# Matching a Charged and Aromatic Face on CutA, One Mutation at a Time

The target is CutA, a bacterial divalent-cation tolerance protein. The face used here poses a mixed chemical problem. Acidic side chains (Glu22, Asp58, Glu60, Glu81, Glu86) are scattered among aromatic ones (Tyr49, Trp51, Tyr85), with a small greasy patch around Leu26 and Leu82 and lysines close by. A binder has to answer the charge without giving up close packing.

The structures and binding outcomes described here all come from a prediction model; none was measured in a laboratory.

Target sequence: MNKDQSWETETLVVLVTAPSAEAQALATKLLEAKLIACANILPSVLSIYSWKGETAVDQESLLVMKTRSEIYAQLEAKIKELHSYEVPEILAVSVERGSKAYLDWVKESLSKVGN

The binder is a nanobody, which meets its target through three loops, CDR1 to CDR3. Numbering runs sequentially along each chain and follows no antibody scheme.

Starting binder sequence: EVQLVESGGGLVQAGDSLRLSCTASGRSSSIKVVAWFRQAPGKEREFVSVITWKLDTPDYADSVRGRFSISADSAKNTVYLQMNSLKPEDTAVYYCAVQAKGVHHHRKRPGYYAHWGQGTQVTVSS

This is the structural model for those sequences.
């Protein structure tokens, strides 16, 4: 593993659904705030759920974002601030394995100033 | 408690412009989504325009796209609907509304909104 301790924070994949008209603006603001390294947006996702006793079917977008565990609390708070839903779907998944170069890039993208 | 007050309606001629305002008061700090809906006599309430406050992401019904513009002024807790090139078909009572609480939301469906203003009349003569 890396000998340096500055990137021992685990990489997280954070899943968020949003209205398609808002997904890019949300991802862009999170990237500008340096809370994510990148986002992939799946633009056409069917969401099926119960609303007021009836089955609802909506088309949304899914954001697949990469961040570090130590940033997650700040990321979640910023998503809640920006997101149009009062209780947005925010789910984080730990990355068990990934290519070293990519994981290093994620860490470097979110490093504090200096090195 | 959130309270919404619309203003700016009136009687105008086809081709004219109006600017509607929706001002929120009370416990307005939780507002995330503000929408305009309209209702003509004998018709169902229909979506006009919406904005997500913090993302500044406007959207419009196809019938008003290019003619109407929605904007927000967070310092005044106010959302504006600029209505240009008005047509007689735009005649309706215009309502602003804020999102219902919950895990889900659909910005264009009235059933996903909880707090509604009293409405302001817009009448467009030919």
């Amino acid at each position: 593993m890396n000998k340096d301790q500055s990137w021992e924070t685990e990489t997280l994949v954070v899943l968020v659904t949003a209205p398609s008209a808002e997904a890019q603006a949300l991802a862009t603001k999170l990237l500008e705030a340096k809370l994510i390294a990148c986002a992939n947006i799946l633009p056409s996702v069917l969401s099926i759920y119960s609303w007021k006793g009836e089955t609802a079917v909506d088309q949304e977008s899914l954001l697949v974002m990469k961040t570090r565990s130590e940033i997650y609390a700040q990321l979640e708070a910023k998503i809640k601030e920006l997101h149009s839903y009062e209780v947005p779907e925010i789910l984080a998944v730990s990355v068990e394995r990934g290519s070293k170069a990519y994981l290093d890039w994620v860490k470097e993208s979110l490093s504090k100033v200096g090195n | 408690e959130v309270q919404l007050v619309e203003s700016g309606g009136g009687l105008v001629q086809a081709g004219d412009s109006l600017r509607l305002s929706c001002t929120a008061s009370g416990r307005s700090s939780s507002i995330k989504v503000v929408a305009w809906f309209r209702q003509a006599p004998g018709k169902e309430r229909e979506f006009v325009s919406v904005i997500t406050w913090k993302l500044d992401t406007p959207d419009y019904a196809d019938s008003v796209r290019g003619r109407f513009s929605i904007s927000a002024d967070s310092a005044k807790n106010t959302v504006y609907l600029q209505m240009n090139s008005l047509k007689p078909e735009d005649t309706a009572v215009y309502y602003c509304a804020v999102q219902a609480k919950g895990v889900h939301h659909h910005r264009k469906r009235p059933g996903y909104y909880a707090h509604w203003g009293q409405g302001t009349q817009v009448t467009v003569s030919s």

In the starting model, CDR1 and CDR2 cover the target's Glu22, Leu82 and Ser84 region, while the long CDR3 runs past Glu86 and Val87 to Tyr49, Trp51 and Asp58. This design is the first reference. Each trial mutates the current reference, and a variant replaces it only if it is predicted to bind better.

## Trial 1: L55W

The mutation L55W swaps one greasy CDR2 side chain for a much larger one. The variant is expected to be a weaker binder, so the reference stays. In the reference, the binder's Leu55 nestles against target Glu22, Leu26, Lys29 and Leu82. The model finds no reliable placement for Trp55, so its new contacts cannot be read. A likely reason is size: tryptophan may be too bulky for a space that leucine fills.

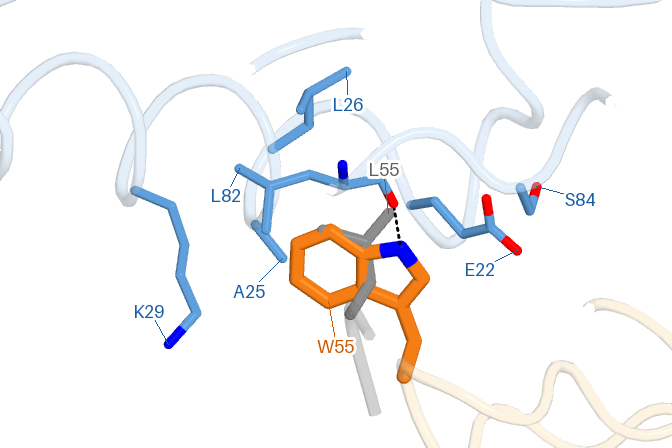
Close-up of L55W, with the old side chain in gray, the new one in orange and target residues including Glu22, Leu26, Lys29 and Leu82 in blue. Here and below, any dashes link polar atoms that lie close in one sampled model; the text goes by what most predictions agree on, which may be fewer bonds.

## Trial 2: Y112H

Y112H acts near the end of CDR3. Its predicted binding is about the same as the reference's, which is kept. The binder's Tyr112 hydrogen-bonds to target Tyr49 and packs against both Tyr49 and Trp51. His112 keeps only the Trp51 packing, while the binder's Gln99 gains a hydrogen bond to target Glu86. Histidine is smaller but still aromatic, which probably explains why the Trp51 contact survives.

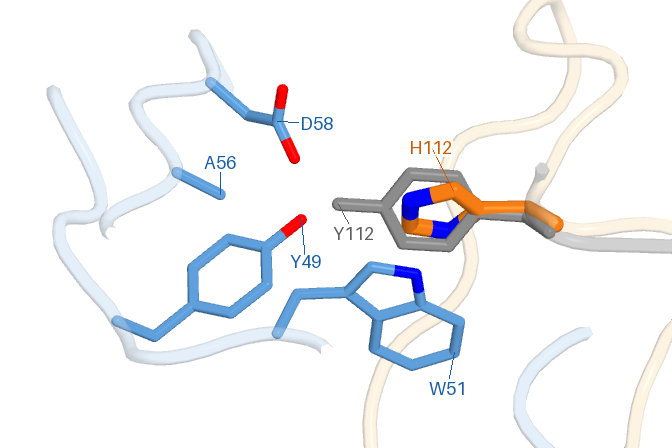
Close-up of Y112H beside target residues Tyr49, Trp51, Ala56 and Asp58.

## Trial 3: R107K and G111Y

Two CDR3 mutations arrive together: R107K, which keeps a positive charge, and G111Y, which puts a large side chain where there was none. The pair is expected to be a weaker binder, and the reference is unchanged. Before the change, the binder's Arg107 forms a salt bridge with target Glu22, and the backbone of Gly111 hydrogen-bonds to target Lys52. Neither replacement is placed with confidence. The added bulk at 111 could disturb the loop, but the trial cannot separate the two mutations.

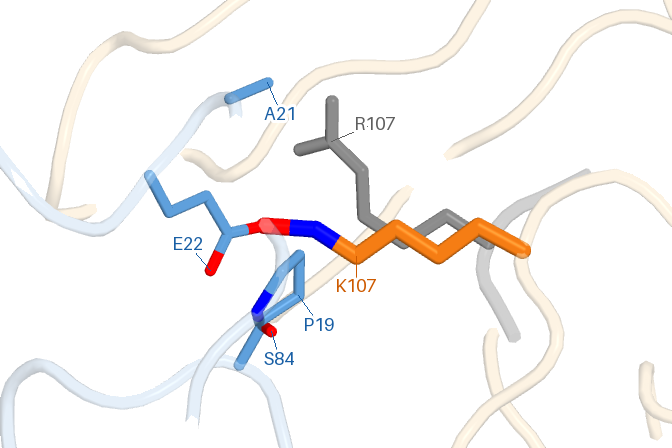
Close-up of R107K beside target residues Pro19, Ala21, Glu22 and Ser84.

## Trial 4: K32I and H104I

K32I in CDR1 and H104I in CDR3 both replace a polar side chain with a greasy one. Together they are expected to make a much weaker binder, so the reference carries on. The side chain of the binder's Lys32 hydrogen-bonds to the backbone of target Lys80 and His83, and the binder's His104 packs on target Tyr49. The model gives no dependable position for either isoleucine. Isoleucine's side chain cannot hydrogen-bond, so the Lys32 contacts could not be replaced in kind, though the share owed to each mutation is unknown.

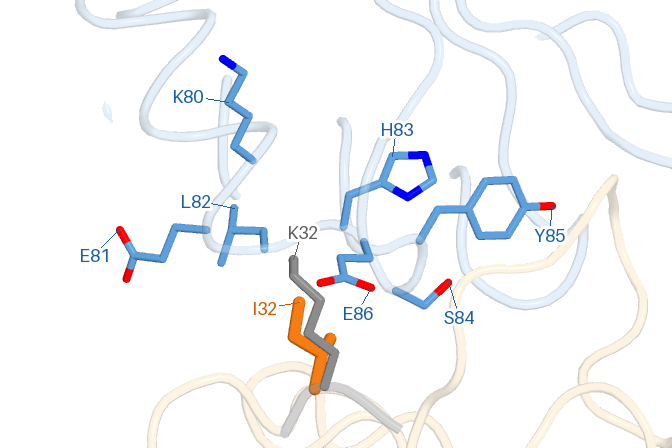
Close-up of K32I, with the variant laid onto the earlier design's pose, near target residues Lys80, Leu82, His83 and Ser84.

## Trial 5: T52S and L55V

Both mutations, T52S and L55V, trim a CDR2 side chain slightly. The double variant is expected to be a weaker binder and is set aside. In the reference, the binder's Thr52 hydrogen-bonds to target Glu22 and touches Ser84, while Leu55 packs across Glu22, Leu26, Lys29 and Leu82. The new side chains have no confident placement, so the contacts do not explain the result, nor do they show which mutation matters more.

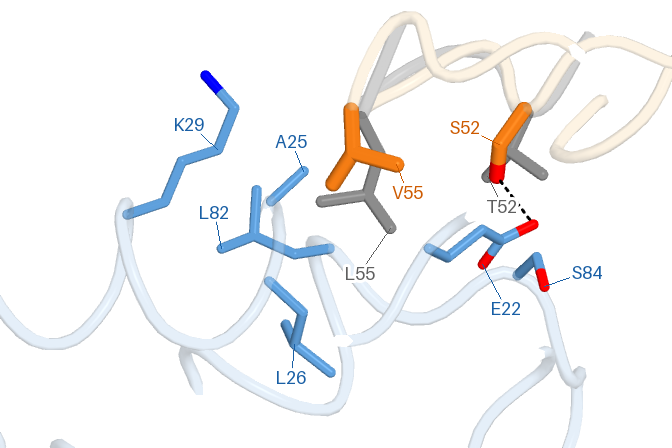
Close-up of T52S and L55V beside target residues Glu22, Leu26, Lys29, Leu82 and Ser84.

## Trial 6: H106N

H106N changes a single residue in the middle of CDR3. It is expected to be a stronger binder and becomes the new reference. The binder's His106 only packs against target Asp58. Asn106 keeps that packing, adds a hydrogen bond to Asp58, and its backbone hydrogen-bonds to target Tyr85. A compact polar side chain probably suits the spot beside this acidic residue. Nearby, the binder's His105 moves its packing from Tyr85 to Ser47.

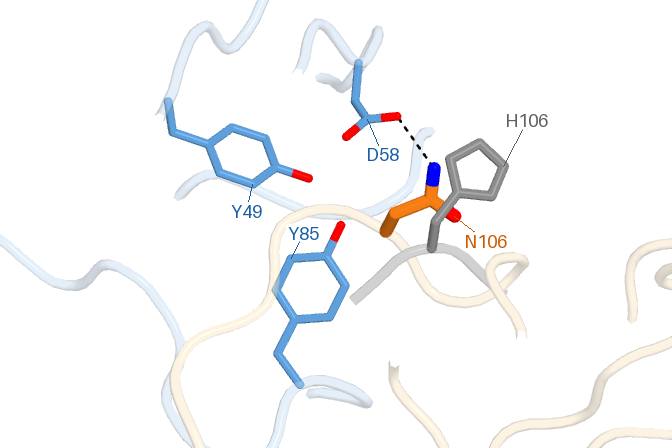
Close-up of H106N beside target residues Tyr49, Asp58 and Tyr85.

## Trial 7: R107H and Y112H

With Asn106 in place, R107H and Y112H are introduced together in CDR3. The pair is expected to be a stronger binder, and it becomes the reference. The binder's Arg107 had a salt bridge with target Glu22 and packed on Pro19. His107 gives up the salt bridge, keeps Pro19, and adds packing on Tyr85 and a hydrogen bond to Ser84. His112 again loses the hydrogen bond to Tyr49 but stays on Trp51. Y112H alone made little difference in the earlier background, which hints that R107H contributes more here. Histidine's aromatic ring may suit Tyr85.

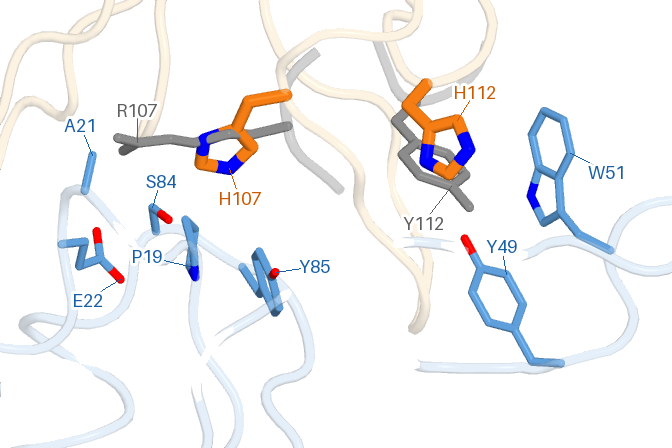
Close-up of R107H and Y112H beside target residues Pro19, Glu22, Tyr49, Trp51, Ser84 and Tyr85.

## Trial 8: T52S and N106T

T52S returns, this time with N106T, a second change at position 106. The combination is expected to be a stronger binder and becomes the reference. The binder's Ser52 makes only marginal contact with target Glu22 and Ser84, where Thr52 had packed on Ser84. Thr106 loses the side-chain hydrogen bond to Asp58 but still packs there, and its backbone hydrogen-bonds to Tyr85. Elsewhere, Gln99 bonds to the backbone of Glu86, and Gly102 pairs backbone to backbone with Val87. These added bonds may outweigh the losses, but neither mutation can claim the gain.

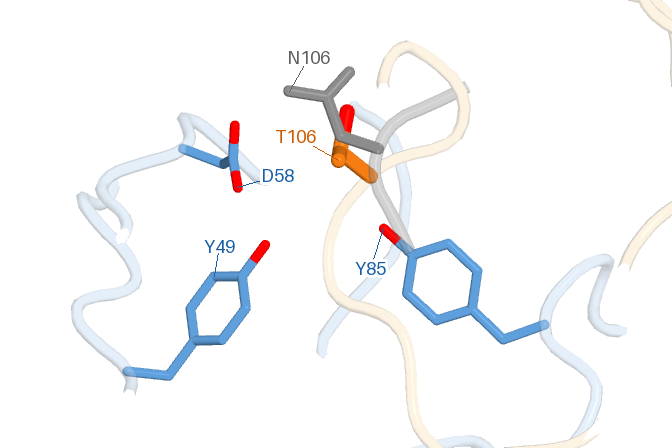
Close-up of N106T beside target residues Tyr49, Asp58 and Tyr85.

## Trial 9: P58A and H105S

This trial joins P58A, at the edge of CDR2, with H105S in CDR3. The double variant is expected to be a weaker binder, and the reference holds. The binder's Pro58 and its alanine replacement both sit only loosely near target Ala21. His105 does far more: it packs on Ser47, Tyr49 and Glu60, and hydrogen-bonds to Glu60. Ser105 packs only on Tyr85. The neighboring His104 picks up contacts with Tyr49 and Glu60, apparently without making up the difference. Serine is probably too small to span the same surface.

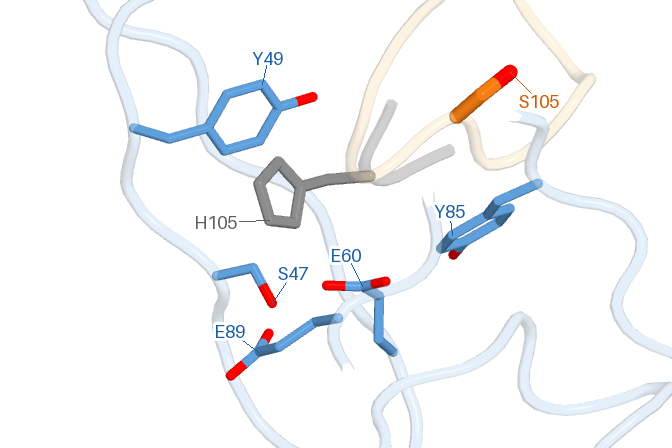
Close-up of H105S beside target residues Ser47, Tyr49, Glu60, Tyr85 and Glu89.

## Trial 10: P58A

Here P58A is tested alone. Predicted binding is about the same, and the reference does not change. The residue makes the same faint contact with target Ala21 before and after, so there is little for the mutation to disturb. Since both trials start from the same reference, this also points to H105S as the likely source of the loss in the previous pair.

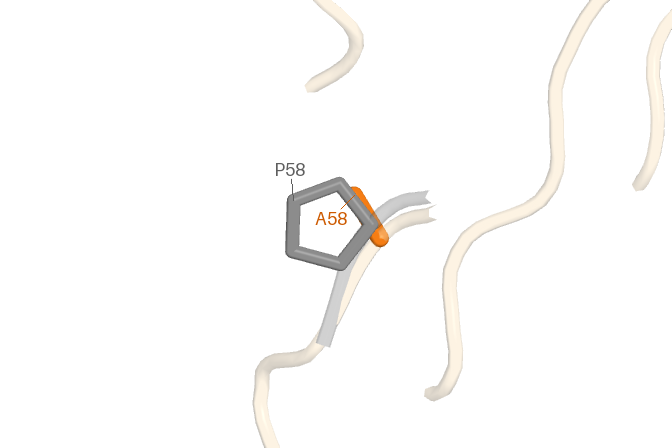
Close-up of P58A, with no target residue close enough to be drawn.

## Trial 11: I31T and H105S

H105S comes back, now beside I31T in CDR1. The variant is expected to be a weaker binder, leaving the reference in place. Neither Ile31 nor Thr31 holds a steady contact with the target. Ser105 keeps a backbone hydrogen bond to target Tyr85 but loses the packing on Ser47, Tyr49 and Glu60 and the hydrogen bond to Glu60. As before, the smaller side chain probably leaves that surface poorly covered, although a contribution from I31T cannot be excluded.

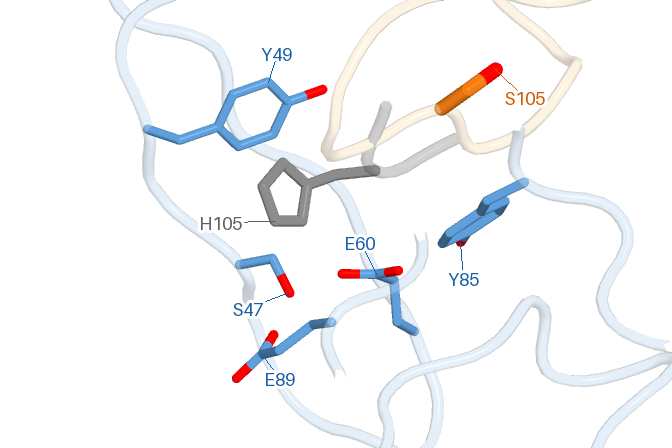
Close-up of H105S, from the variant that also carries I31T, beside target residues Ser47, Tyr49, Glu60, Tyr85 and Glu89.

## Trial 12: T106Q and R109D

T106Q lengthens a CDR3 side chain, while R109D reverses the charge of another. Together they are expected to make a weaker binder, and the reference remains. The binder's Arg109 forms a salt bridge with target Asp58 and a hydrogen bond to Tyr49; Asp109 has no steady contact. Gln106 still packs on Asp58 and gains a hydrogen bond to Tyr49. A negative side chain facing an acidic residue is a plausible cause, but the two effects are not isolated.

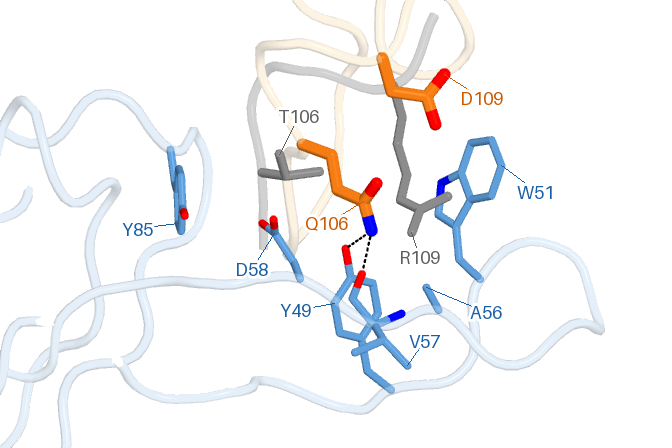
Close-up of T106Q and R109D beside target residues Tyr49, Trp51, Asp58 and Tyr85.

## Trial 13: T57Y and R109W

T57Y in CDR2 and R109W in CDR3 each bring in a large aromatic side chain. The pair is expected to be a much weaker binder, so the reference is retained. The binder's Tyr57 shifts its packing from target Glu22 to Ala21 and Ala25. Trp109 scarcely reaches Asp58 and has neither the salt bridge nor the Tyr49 hydrogen bond of Arg109. Losing the positive charge next to Asp58 probably hurts, with an unknown share from T57Y.

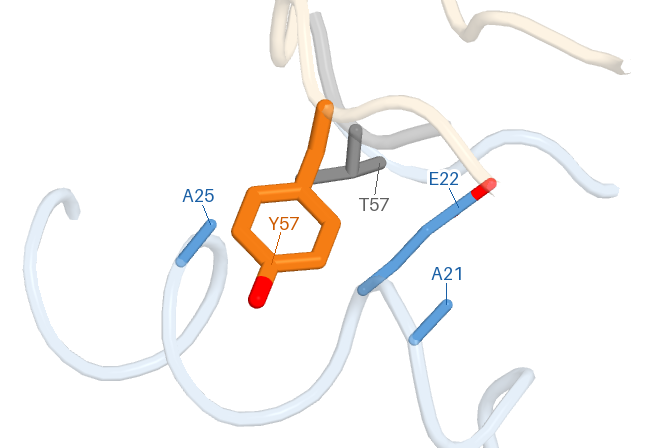
Close-up of T57Y beside target residues Ala21, Glu22 and Ala25.

## Trial 14: V33P and H104F

V33P alters CDR1, and H104F puts a greasy aromatic ring in CDR3. Together they are expected to give a much weaker binder, and the reference stands. On paper the contacts look richer: the binder's Phe104 packs on target Tyr49, Trp51 and Val87, where His104 had only slight contact with Tyr85 and Val87. Pro33 still packs on Ser84, as Val33 did. The contacts therefore do not account for the drop, and the trial does not show which mutation causes it.

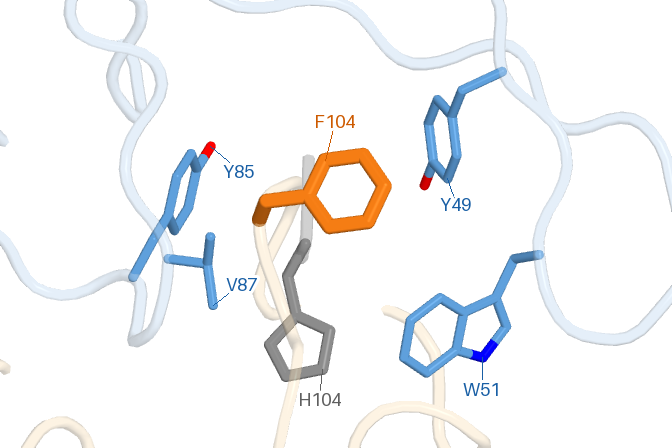
Close-up of H104F beside target residues Tyr49, Trp51, Tyr85 and Val87.

## Trial 15: G102N and R109I

G102N adds a side chain to a bare CDR3 position, and R109I replaces the arginine with a greasy residue. The double variant is expected to be a weaker binder, and the reference is kept. The binder's Gly102 loses its backbone pairing with target Val87, though neighboring Val103 forms backbone bonds to Glu86 and Val87. Ile109 has no steady contact, so the salt bridge to Asp58 is gone. An uncharged side chain cannot replace it, which may explain part of the loss.

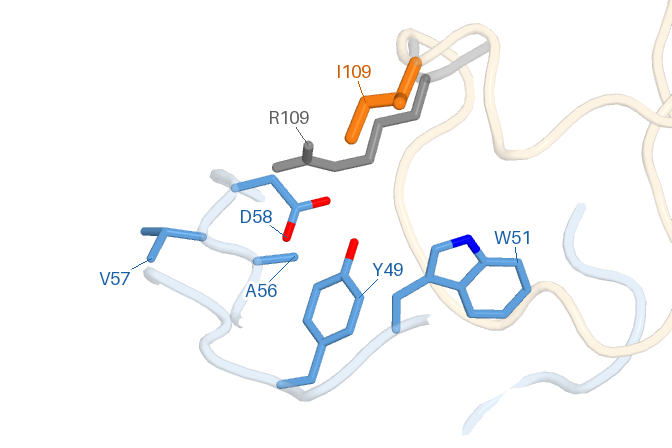
Close-up of R109I beside target residues Tyr49, Trp51, Val57 and Asp58.

## Trial 16: L55Q

L55Q places a polar side chain of similar length in CDR2. Predicted binding is about the same, so the reference is not replaced. The binder's Leu55 packs on target Glu22, Ala25, Leu26, Lys29 and Leu82. Gln55 keeps only Lys29 and Leu82 but gains a hydrogen bond to Lys29. That bond may offset the lost greasy packing.

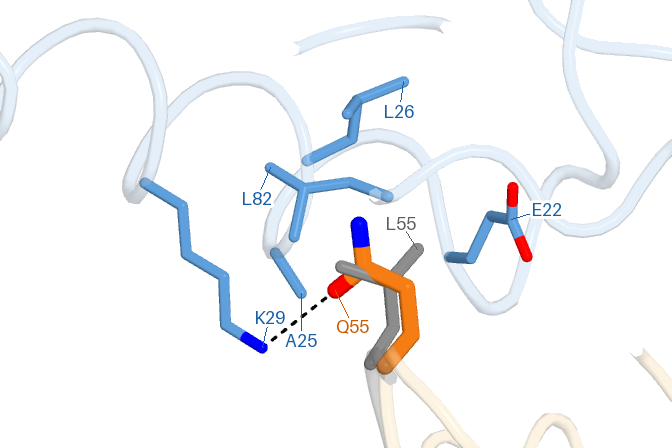
Close-up of L55Q beside target residues Glu22, Ala25, Leu26, Lys29 and Leu82.

## The best design

The best design is the reference set in Trial 8. It differs from the start by T52S, H106T, R107H and Y112H, and is expected to be a much stronger binder than the starting design. The model is moderately confident in its interface.

Final binder sequence: EVQLVESGGGLVQAGDSLRLSCTASGRSSSIKVVAWFRQAPGKEREFVSVISWKLDTPDYADSVRGRFSISADSAKNTVYLQMNSLKPEDTAVYYCAVQAKGVHHTHKRPGHYAHWGQGTQVTVSS

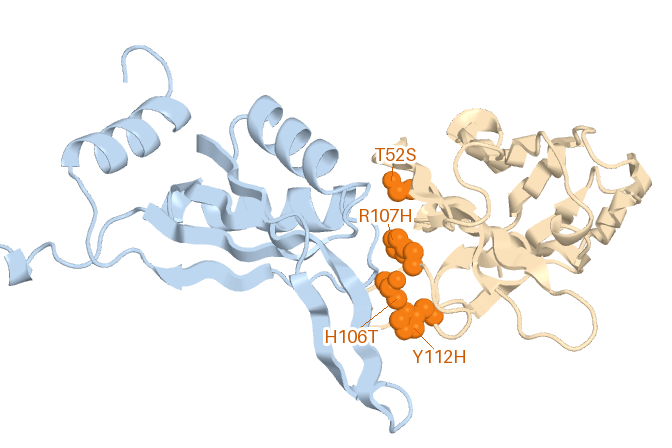
The whole final complex, with the target in pale blue, the binder in pale orange and the side chains that differ from the start as orange spheres.

## What this target wants from a binder

The predictions favor a CDR3 that meets the target's acidic and aromatic residues with specific polar contacts. At 109, they favor arginine beside target Asp58 and Tyr49. Aspartate, tryptophan and isoleucine all accompany weaker predictions, though always with a second mutation. At 105, histidine covers Ser47, Tyr49 and Glu60, and serine looks too small.

Position 106 favors a compact polar side chain next to Asp58: asparagine improves on histidine, and threonine appears in the best design. At 107, histidine does well against Pro19, Ser84 and Tyr85, though its gain came alongside Y112H. Position 112 seems to tolerate either tyrosine or histidine against Trp51.

In CDR2, position 55 accepts leucine or glutamine near Lys29 and Leu82, while tryptophan is best avoided. Position 58 matters little. In CDR1, keeping Lys32 is the cautious choice, because its side chain reaches the backbone of Lys80 and His83, and the one pair that removed it fared badly.

The predictions also advise against giving up the charge at 109 for greasy bulk, and against judging a design by contact alone: the variant with Phe104 gained aromatic packing and was still expected to bind much more weakly.